Student: The target is an actinomycete protein annotated as "polyketide cyclase / dehydrase and lipid transport". Its sequence is: MERPPWVRSVSPPRRVWVQVRRLLRPGVDDYGPRNSAALRVEPEVPGMLHEWIQREEGGWLGMVTVQLVSADEQWSLTVTIPVPAHLIRRRGMTRRDRLRDERRTHG

The starting nanobody is: QLQLVESGGGLVQAGGSLRLSCTASGSVAVQGWFRQGPGKEREFVAYIPIDIGTTYYADSVKGRFTISRDNAKNTLYLQMNSLKSEDTAVYYCAAWFFYGGDLLQVWGKGTRVTVSS

A model of the two together, with the target as the first chain:
């Protein structure tokens, strides 16, 4: 069965950055005592984009597989979530690659 | 680093079937199959994200190939039915996984599939 034009595969899947803190912006109930065993929401996380789905208003959502990690890094969750297109950008170099390049410059 | 071990390739007559397997040595986020035919560039075949049941296929294999995963065994499968001579290729397992806050990619060594007339 062919996909409808409002569902578009990304084949092969594409490496992206997702602005998860903007996506998961805290509300009133999100402030309280710190819990380092609970989930940390980083400003950006790497992800794997595999599909675009159009919402009824005409904008696009990317289906992105990301990892969410606890603040103490003892627990993580790998999930695929819908992300508005403006919170997704293509990535070509990993964080580790950038750190390796910076260390080479310093010797 | 994460390693992928492939199996299941071989020689098969046109119209026949084969099942490829790929076991990952650790957690993966997305796993899939690519192939490289004689004199051609490596091309996408199919993939599956670990946490949802949605599967993705190249147009050339839709309806004939089925990708699936046994999460308990950390093993990816590709069931190939109604094989054609143009399916002759080395099939590579690929995976994308999270490590140290990064998203990395790894390839298997490949398994050869030859479809004869």
């Amino acid at each position: 069965m062919e996909r409808p034009p409002w569902v578009r595969s990304v084949s092969p899947p594409r490496r992206v950055w997702v602005q998860v803190r903007r996506l998961l912006r805290p509300g009133v109930d999100d402030y309280g005592p710190r819990n380092s065993a609970a989930l940390r929401v980083e400003p950006e996380v790497p992800g794997m984009l595999h599909e675009w789905i159009q919402r009824e208003e005409g904008g696009w959502l990317g289906m992105v597989t990301v990892q969410l990690v606890s603040a103490d890094e003892q627990w993580s969750l790998t999930v695929t979530i819908p992300v508005p297109a403006h919170l997704i950008r293509r990535r070509g170099m990993t964080r580790r690659d950038r750190l390796r390049d910076e260390r080479r410059t310093h010797g | 680093q994460l390693q992928l071990v492939e199996s299941g390739g071989g020689l098969v007559q046109a119209g026949g079937s084969l099942r490829l397997s790929c076991t990952a040595s650790g957690s993966v986020a997305v796993q899939g199959w690519f192939r490289q035919g004689p004199g051609k560039e490596r091309e996408f075949v199919a993939y599956i994200p670990i946490d949802i049941g949605t599967t993705y296929y190249a147009d050339s294999v839709k309806g004939r190939f089925t990708i699936s995963r046994d999460n308990a065994k950390n093993t990816l499968y590709l069931q190939m039915n109604s094989l054609k001579s143009e399916d002759t290729a080395v099939y590579y397992c690929a995976a994308w996984f999270f490590y140290g806050g990064d998203l990395l990619q790894v390839w298997g060594k490949g398994t050869r599939v030859t479809v004869s007339s």

Tutor: All the structures and binding effects we discuss come from computation rather than measurement.

Student: Numbering straight along each chain, the binder's Asp102 only grazes the target's Pro46. After D102Q, how well does the nanobody bind?

Tutor: Probably far less well than before, and it no longer has a reliable predicted pose. Glutamine removes the negative charge and adds length, but the faint contact with Pro46 doesn't explain so large a loss.

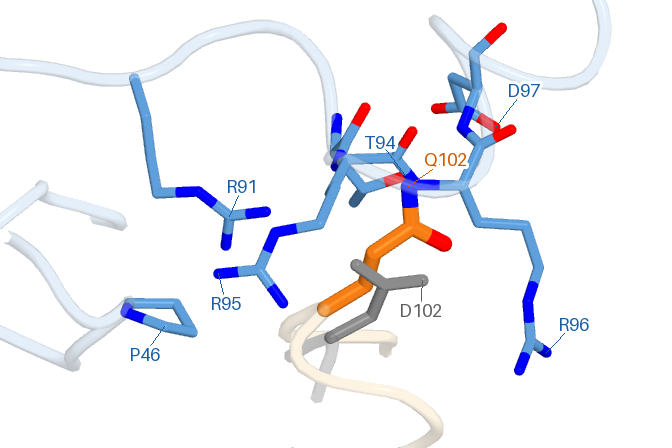
D102Q near target Pro46, Arg91 and Arg95, with the old side chain in gray, the new one in orange and target residues in blue. Only one of the repeated predictions is pictured each time, with dashes for its possible hydrogen bonds; some don't hold up in repeat predictions, and the text doesn't count them.

Student: How would D102V, at that same spot beside target Pro46, change the starting design's engagement?

Tutor: It is predicted to weaken engagement greatly, again leaving the binder's placement uncertain. Valine is branched and hydrophobic while glutamine is polar, so what they share, a lack of charge, may be what matters.

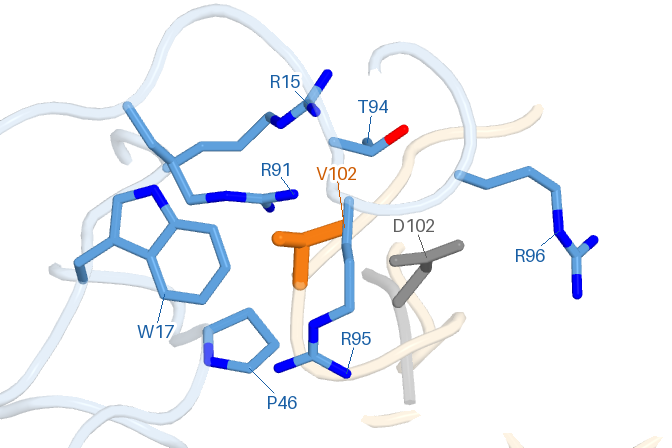
D102V, shown with target Arg15, Trp17, Pro46 and Arg91.

Student: Binder Leu103 rests against target Pro46, Gly47 and Met48. Does L103E disrupt the association?

Tutor: Yes, the predicted association is severely disrupted, and no dependable pose emerges. That stretch of the target offers a largely nonpolar surface, where a carboxylate would probably give up its surrounding water for little in return.

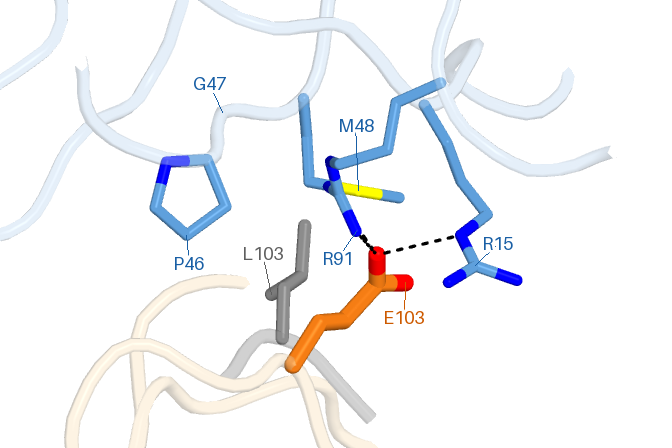
L103E beside target Pro46, Gly47 and Met48.

Student: Back at binder Asp102, on the fringe of target Pro46, which direction does affinity move with D102K?

Tutor: Upward, in the prediction, making this the best design so far. Lys102 still only brushes Pro46, so the contacts don't account for the gain. Aspartate and lysine both outdo the neutral replacements, which hints that a charged, well-hydrated side chain suits this position.

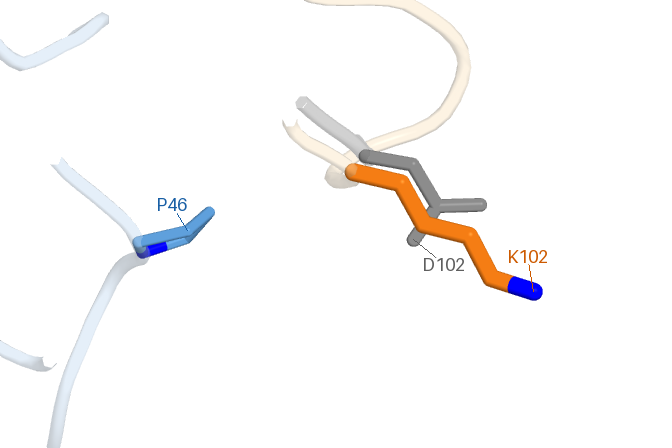
D102K next to target Pro46.

Student: With Lys102 kept, binder Thr54 hardly reaches target Arg3 and Glu51. Is the T54R variant worse at binding than the best design so far?

Tutor: No, it is predicted to be better, and Arg54 is carried forward. The longer side chain lies against Glu51 and forms a salt bridge with it. It also comes near the positive charge of Arg3, but the attraction apparently outweighs that repulsion.

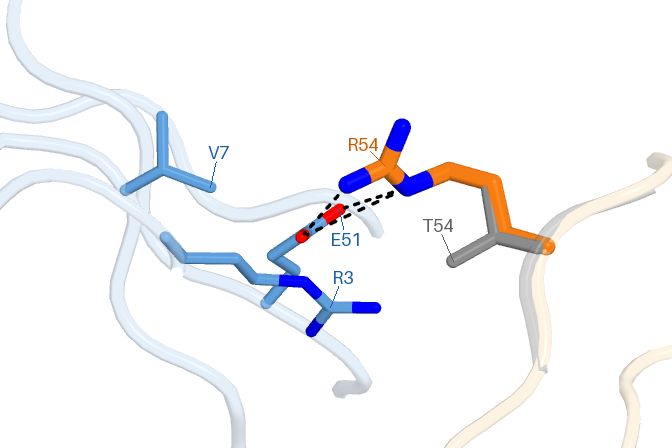
T54R with target Arg3, Val7 and Glu51.

Student: Binder Leu103 still covers target Pro46, Gly47 and Met48, and its backbone now hydrogen-bonds to target Arg15 and Arg91. How well does the nanobody bind after L103R?

Tutor: Probably much less well, and it can't be placed with confidence. Arginine brings positive charge toward those target arginines, but glutamate also fares badly here, so losing leucine's hydrophobic fit is the likelier common cause.

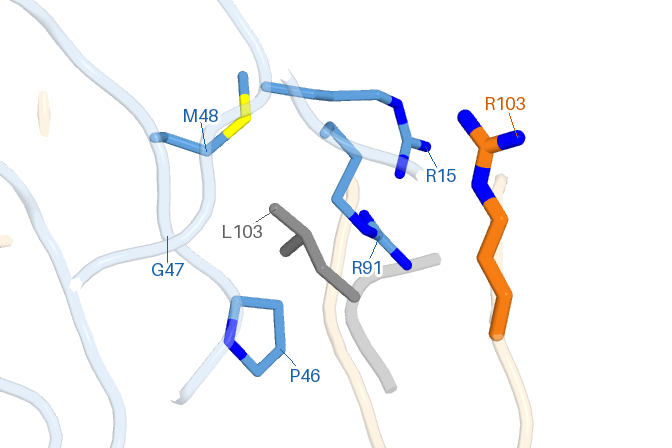
L103R among target Arg15, Pro46, Gly47, Met48 and Arg91.

Student: Binder Gly101 makes only glancing contact with target Pro46. How would G101S change engagement?

Tutor: It weakens the modelled engagement, so glycine stays. Ser101 touches Pro46 just as lightly, and the contacts offer no explanation. Perhaps the loop favors a backbone shape that glycine adopts more easily.

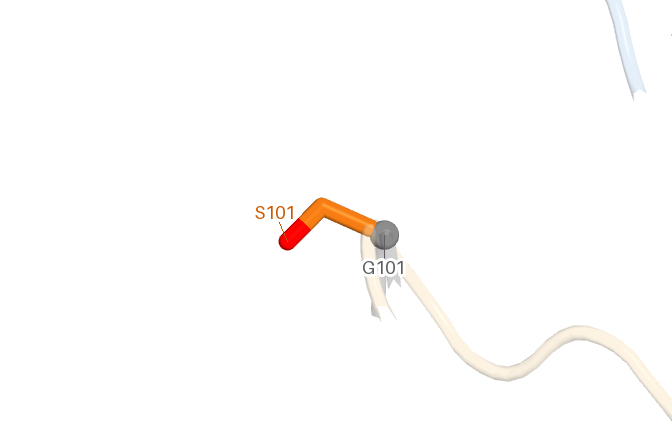
G101S, with no target residue near enough to be drawn.

Student: Does L103H disrupt association, given the binder leucine's packing against target Pro46, Gly47 and Met48 and its backbone bonds to Arg15 and Arg91?

Tutor: Yes, it is expected to disrupt it badly. His103 lies against target Arg15, Trp17 and Pro46 and hydrogen-bonds to the backbone of Val16 and Gly47, but leaves Met48. Elsewhere, binder Phe98 picks up target Gly47 and Met48, while binder Tyr56 loses target Ser9. As with the charged replacements, polar groups seem a poor trade for leucine's nonpolar packing.

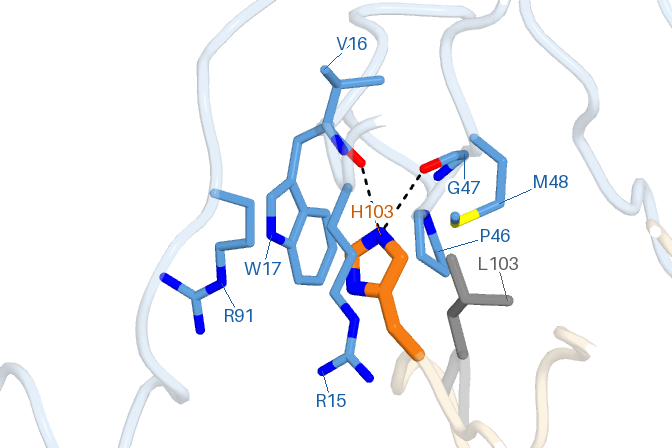
L103H with target Arg15, Val16, Trp17, Pro46, Gly47 and Met48.

Student: Binder Phe98 nestles among target Pro46, Thr65, Val66, Gln67 and Thr78. Which way does affinity move with F98H?

Tutor: Steeply downward, by the prediction, with no trustworthy pose to inspect. Histidine keeps a flat ring but is smaller and more polar, so it probably matches the nonpolar parts of those residues less well.

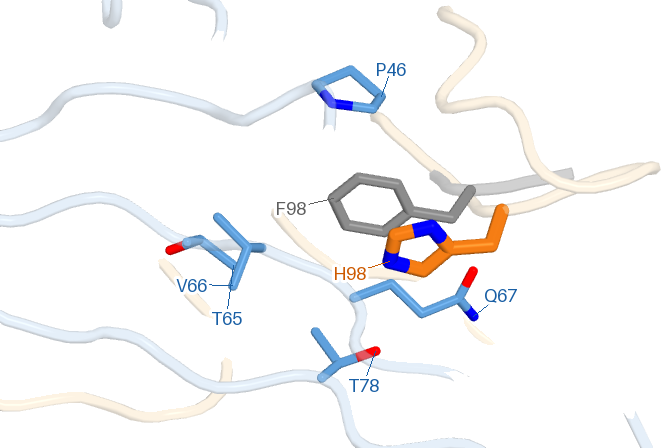
F98H amid target Pro46, Thr65, Val66, Gln67 and Thr78.

Student: F98W puts a larger ring into the same patch. Is that variant worse at binding than the best design so far?

Tutor: Yes, it is computed to be far worse. Trp98 keeps contact with target Thr65, Val66, Gln67 and Thr78 but loses Pro46. That suggests the patch needs a particular ring shape, and extra aromatic surface can't substitute for it.

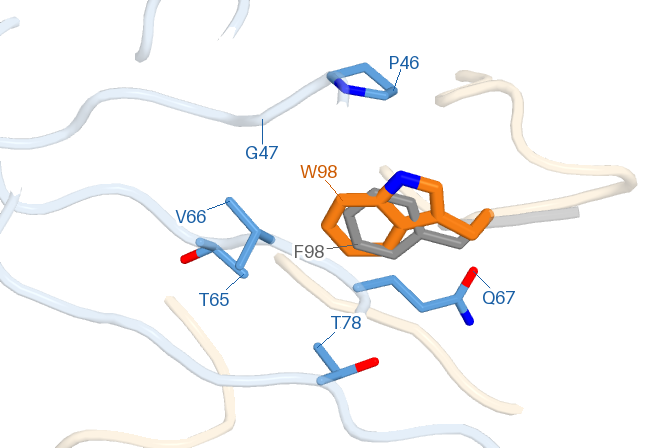
F98W with target Pro46, Gly47, Thr65, Val66, Gln67 and Thr78.

Student: Binder Pro49 leans on target His50. After P49V, how well does the design bind?

Tutor: Probably better than before, so Val49 joins Arg54 and Lys102 in the best design so far. Valine also sits against His50. Binder Tyr56 gains a hydrogen bond to that histidine, while binder Val30 loses touch with it. A compact nonpolar residue without proline's backbone constraint may let its neighbors settle more favorably.

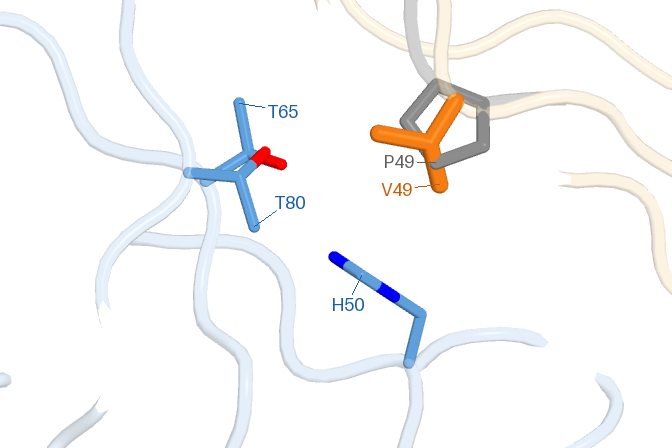
P49V near target His50, Thr65 and Thr80.

Student: With binder Val49 now against target His50, how would V49Q change engagement?

Tutor: It sharply weakens predicted engagement. Gln49 keeps His50 and reaches target Thr80, even hydrogen-bonding to it. Binder Tyr47 gains a hydrogen bond to His50, but loses its bond to the backbone of target Val10 and its packing against Ser11 and Pro12. The longer, polar side chain seems to win local contacts at its neighbor's expense.

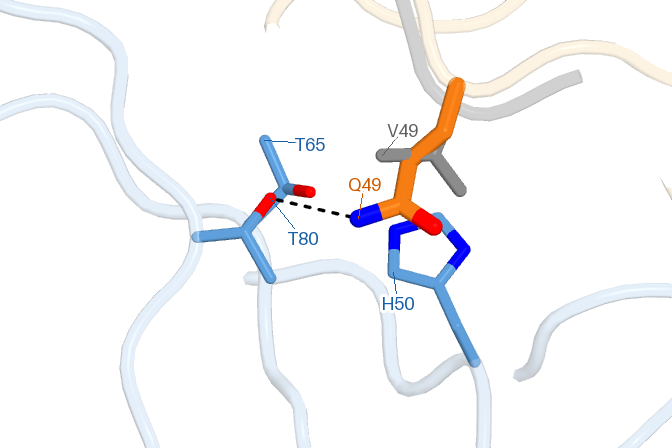
V49Q near target His50, Thr65 and Thr80.

Student: Binder Arg54 touches target Arg3 and Glu51, pairing its charge with the latter. Does the reversal R54T disrupt association?

Tutor: Yes, the modelled association suffers greatly. Thr54 has no consistent contact with the target. Binder Thr55 also loses its backbone bond to Arg3, and binder Tyr56 and Leu103 lose packing against target His50 and Pro46, respectively. Together with the earlier gain, this suggests that the salt bridge helps steady the wider interface.

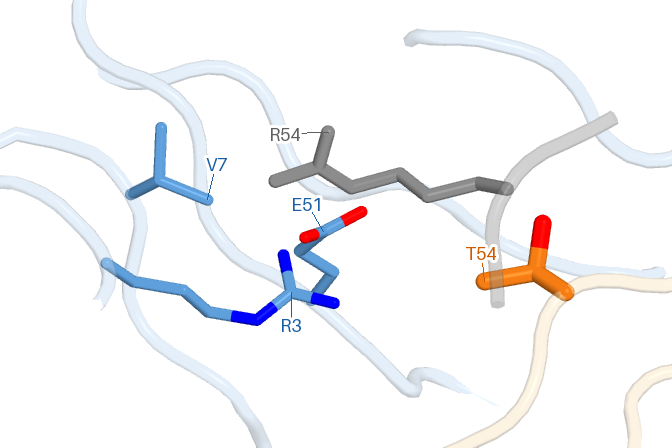
R54T with target Arg3, Val7 and Glu51.

Student: Binder Tyr56 contacts target Arg3, Ser9, His50 and Glu51, with a hydrogen bond to His50. Where does affinity go with Y56R?

Tutor: Predicted affinity falls a long way. Arg56 touches Ser9 and forms a salt bridge with Glu51, but gives up His50 and sits near the like charge of Arg3. Binder Arg54 stops packing against Glu51, and binder Thr55 loses its bond to Arg3. Another arginine probably competes for the same glutamate while sacrificing the ring's fit.

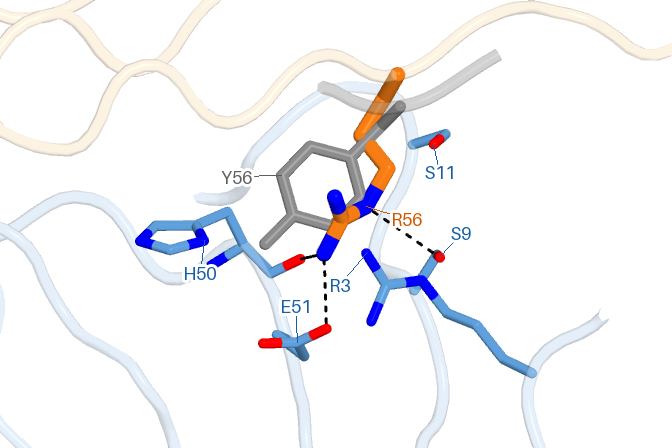
Y56R among target Arg3, Ser9, Ser11, His50 and Glu51.

Student: Binder Asp51 lies against target Val79 and hydrogen-bonds to both the backbone and side chain of target Thr80. Is the D51A variant worse at binding than the best design so far?

Tutor: Yes, it is expected to be much worse, and its position on the target becomes unclear. Alanine's methyl group can't accept hydrogen bonds, so the edit likely removes a polar anchor on that strand.

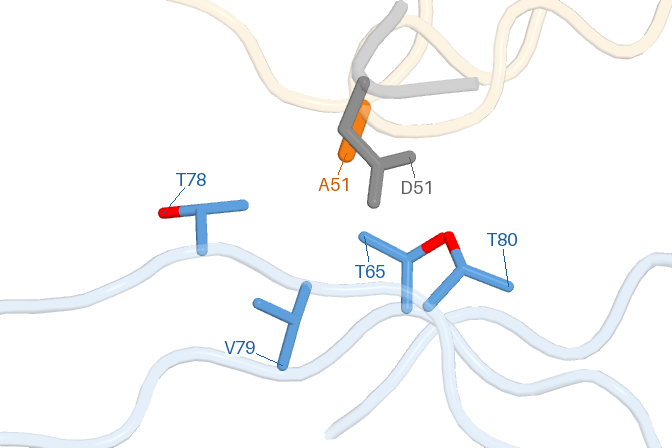
D51A beside target Thr65, Thr78, Val79 and Thr80.

Student: F98Y adds just a hydroxyl to the binder ring that meets target Pro46, Thr65, Val66, Gln67 and Thr78. How well does this variant bind?

Tutor: Probably far less well. Tyr98 still packs against Val66, Gln67 and Thr78, but its contacts with Pro46 and Thr65 become hydrogen bonds to their backbone. Those may not repay the cost of fitting in a hydroxyl and stripping away its water. Like histidine and tryptophan, tyrosine changes the shape and adds polarity where a plain phenyl ring seems preferred.

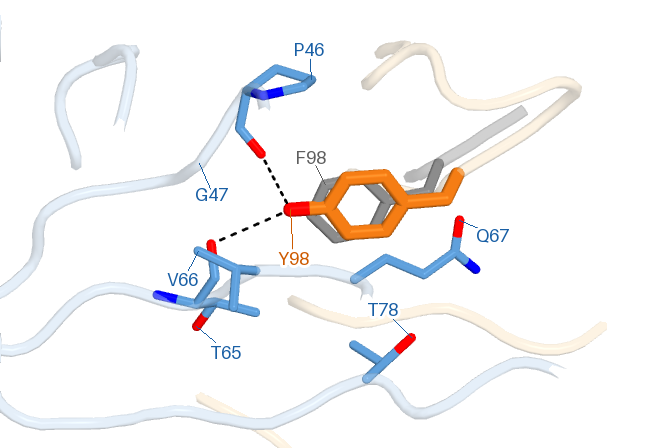
F98Y with target Pro46, Thr65, Val66, Gln67 and Thr78.

Student: Binder Ile52 rests on target Thr80. What would I52L do to engagement?

Tutor: It is predicted to weaken it. Leu52 touches Thr80 too, so the contacts alone don't say why. The two are equal in size, and isoleucine's branch nearer the backbone may simply fit the surface or support the loop better.

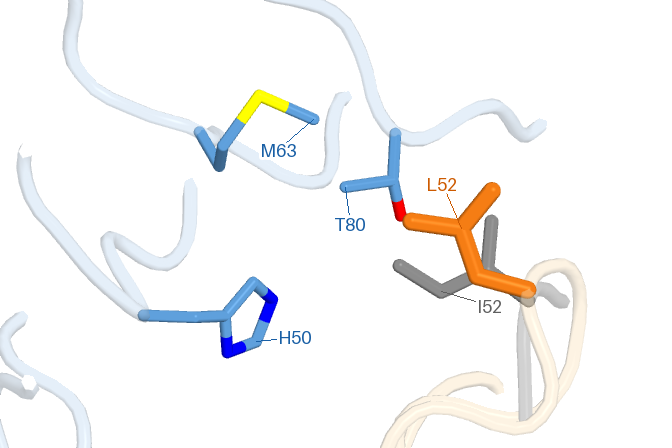
I52L near target His50, Met63 and Thr80.

Student: Binder Thr55 hydrogen-bonds to target Arg3 through its own backbone. Does T55G disrupt association?

Tutor: Yes, the computed association is heavily disrupted, with no convincing pose. Glycine retains the atoms for that bond, so the cause is probably indirect. Its flexibility could loosen the segment that presents binder Arg54 and Tyr56.

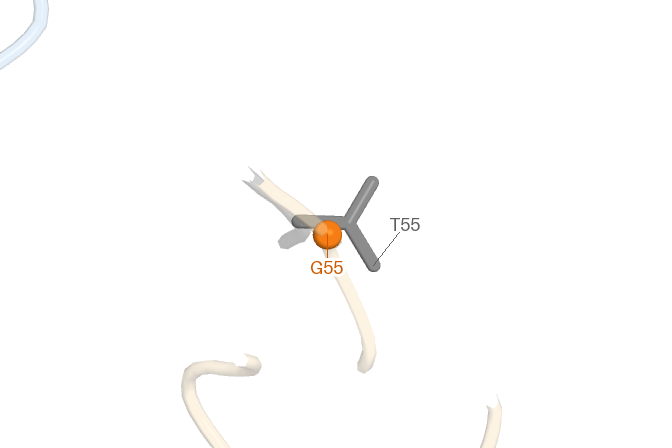
T55G, with no target residue close enough to appear.

Student: Which design comes out best overall?

Tutor: The one carrying P49V, T54R and D102K. It is predicted to bind far better than the starting nanobody, and its interface is modelled with confidence. Its sequence is: QLQLVESGGGLVQAGGSLRLSCTASGSVAVQGWFRQGPGKEREFVAYIVIDIGRTYYADSVKGRFTISRDNAKNTLYLQMNSLKSEDTAVYYCAAWFFYGGKLLQVWGKGTRVTVSS

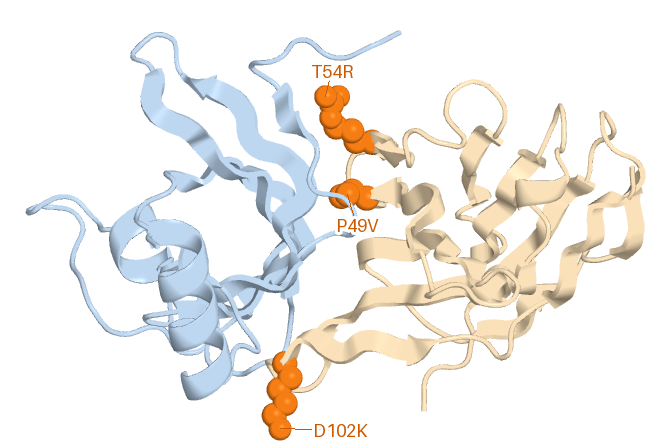
The whole final complex, with the target in pale blue, the binder in pale orange, and binder Val49, Arg54 and Lys102 as orange spheres.

Student: So what does this target want from a binder?

Tutor: The predictions favor closely fitted nonpolar side chains around target Pro46: binder Leu103 across Pro46, Gly47 and Met48, and binder Phe98 between Pro46 and the strand bearing Val66. In the final model, binder Phe34, Phe44, Tyr47 and Trp96 also cover the target loop from Ser11 to Pro13, though no edit tests them directly.

Around target His50 and Glu51, they favor a compact valine at binder position 49, tyrosine at 56 for packing and a hydrogen bond, and arginine at 54 for a salt bridge, with Thr55 kept between those two. Target Thr80 is best served by the hydrogen bonds of binder Asp51 and the branched side chain of binder Ile52. At the edge of the interface, binder Gly101 and Lys102 are preferred, for reasons the contacts leave open.

The predictions argue against charged or polar side chains at binder position 103, other rings at 98, glutamine or valine at 102, glutamine at 49, alanine at 51, glycine at 55 and arginine at 56. Here, a new hydrogen bond or salt bridge tends to be a poor bargain when it displaces well-fitted packing.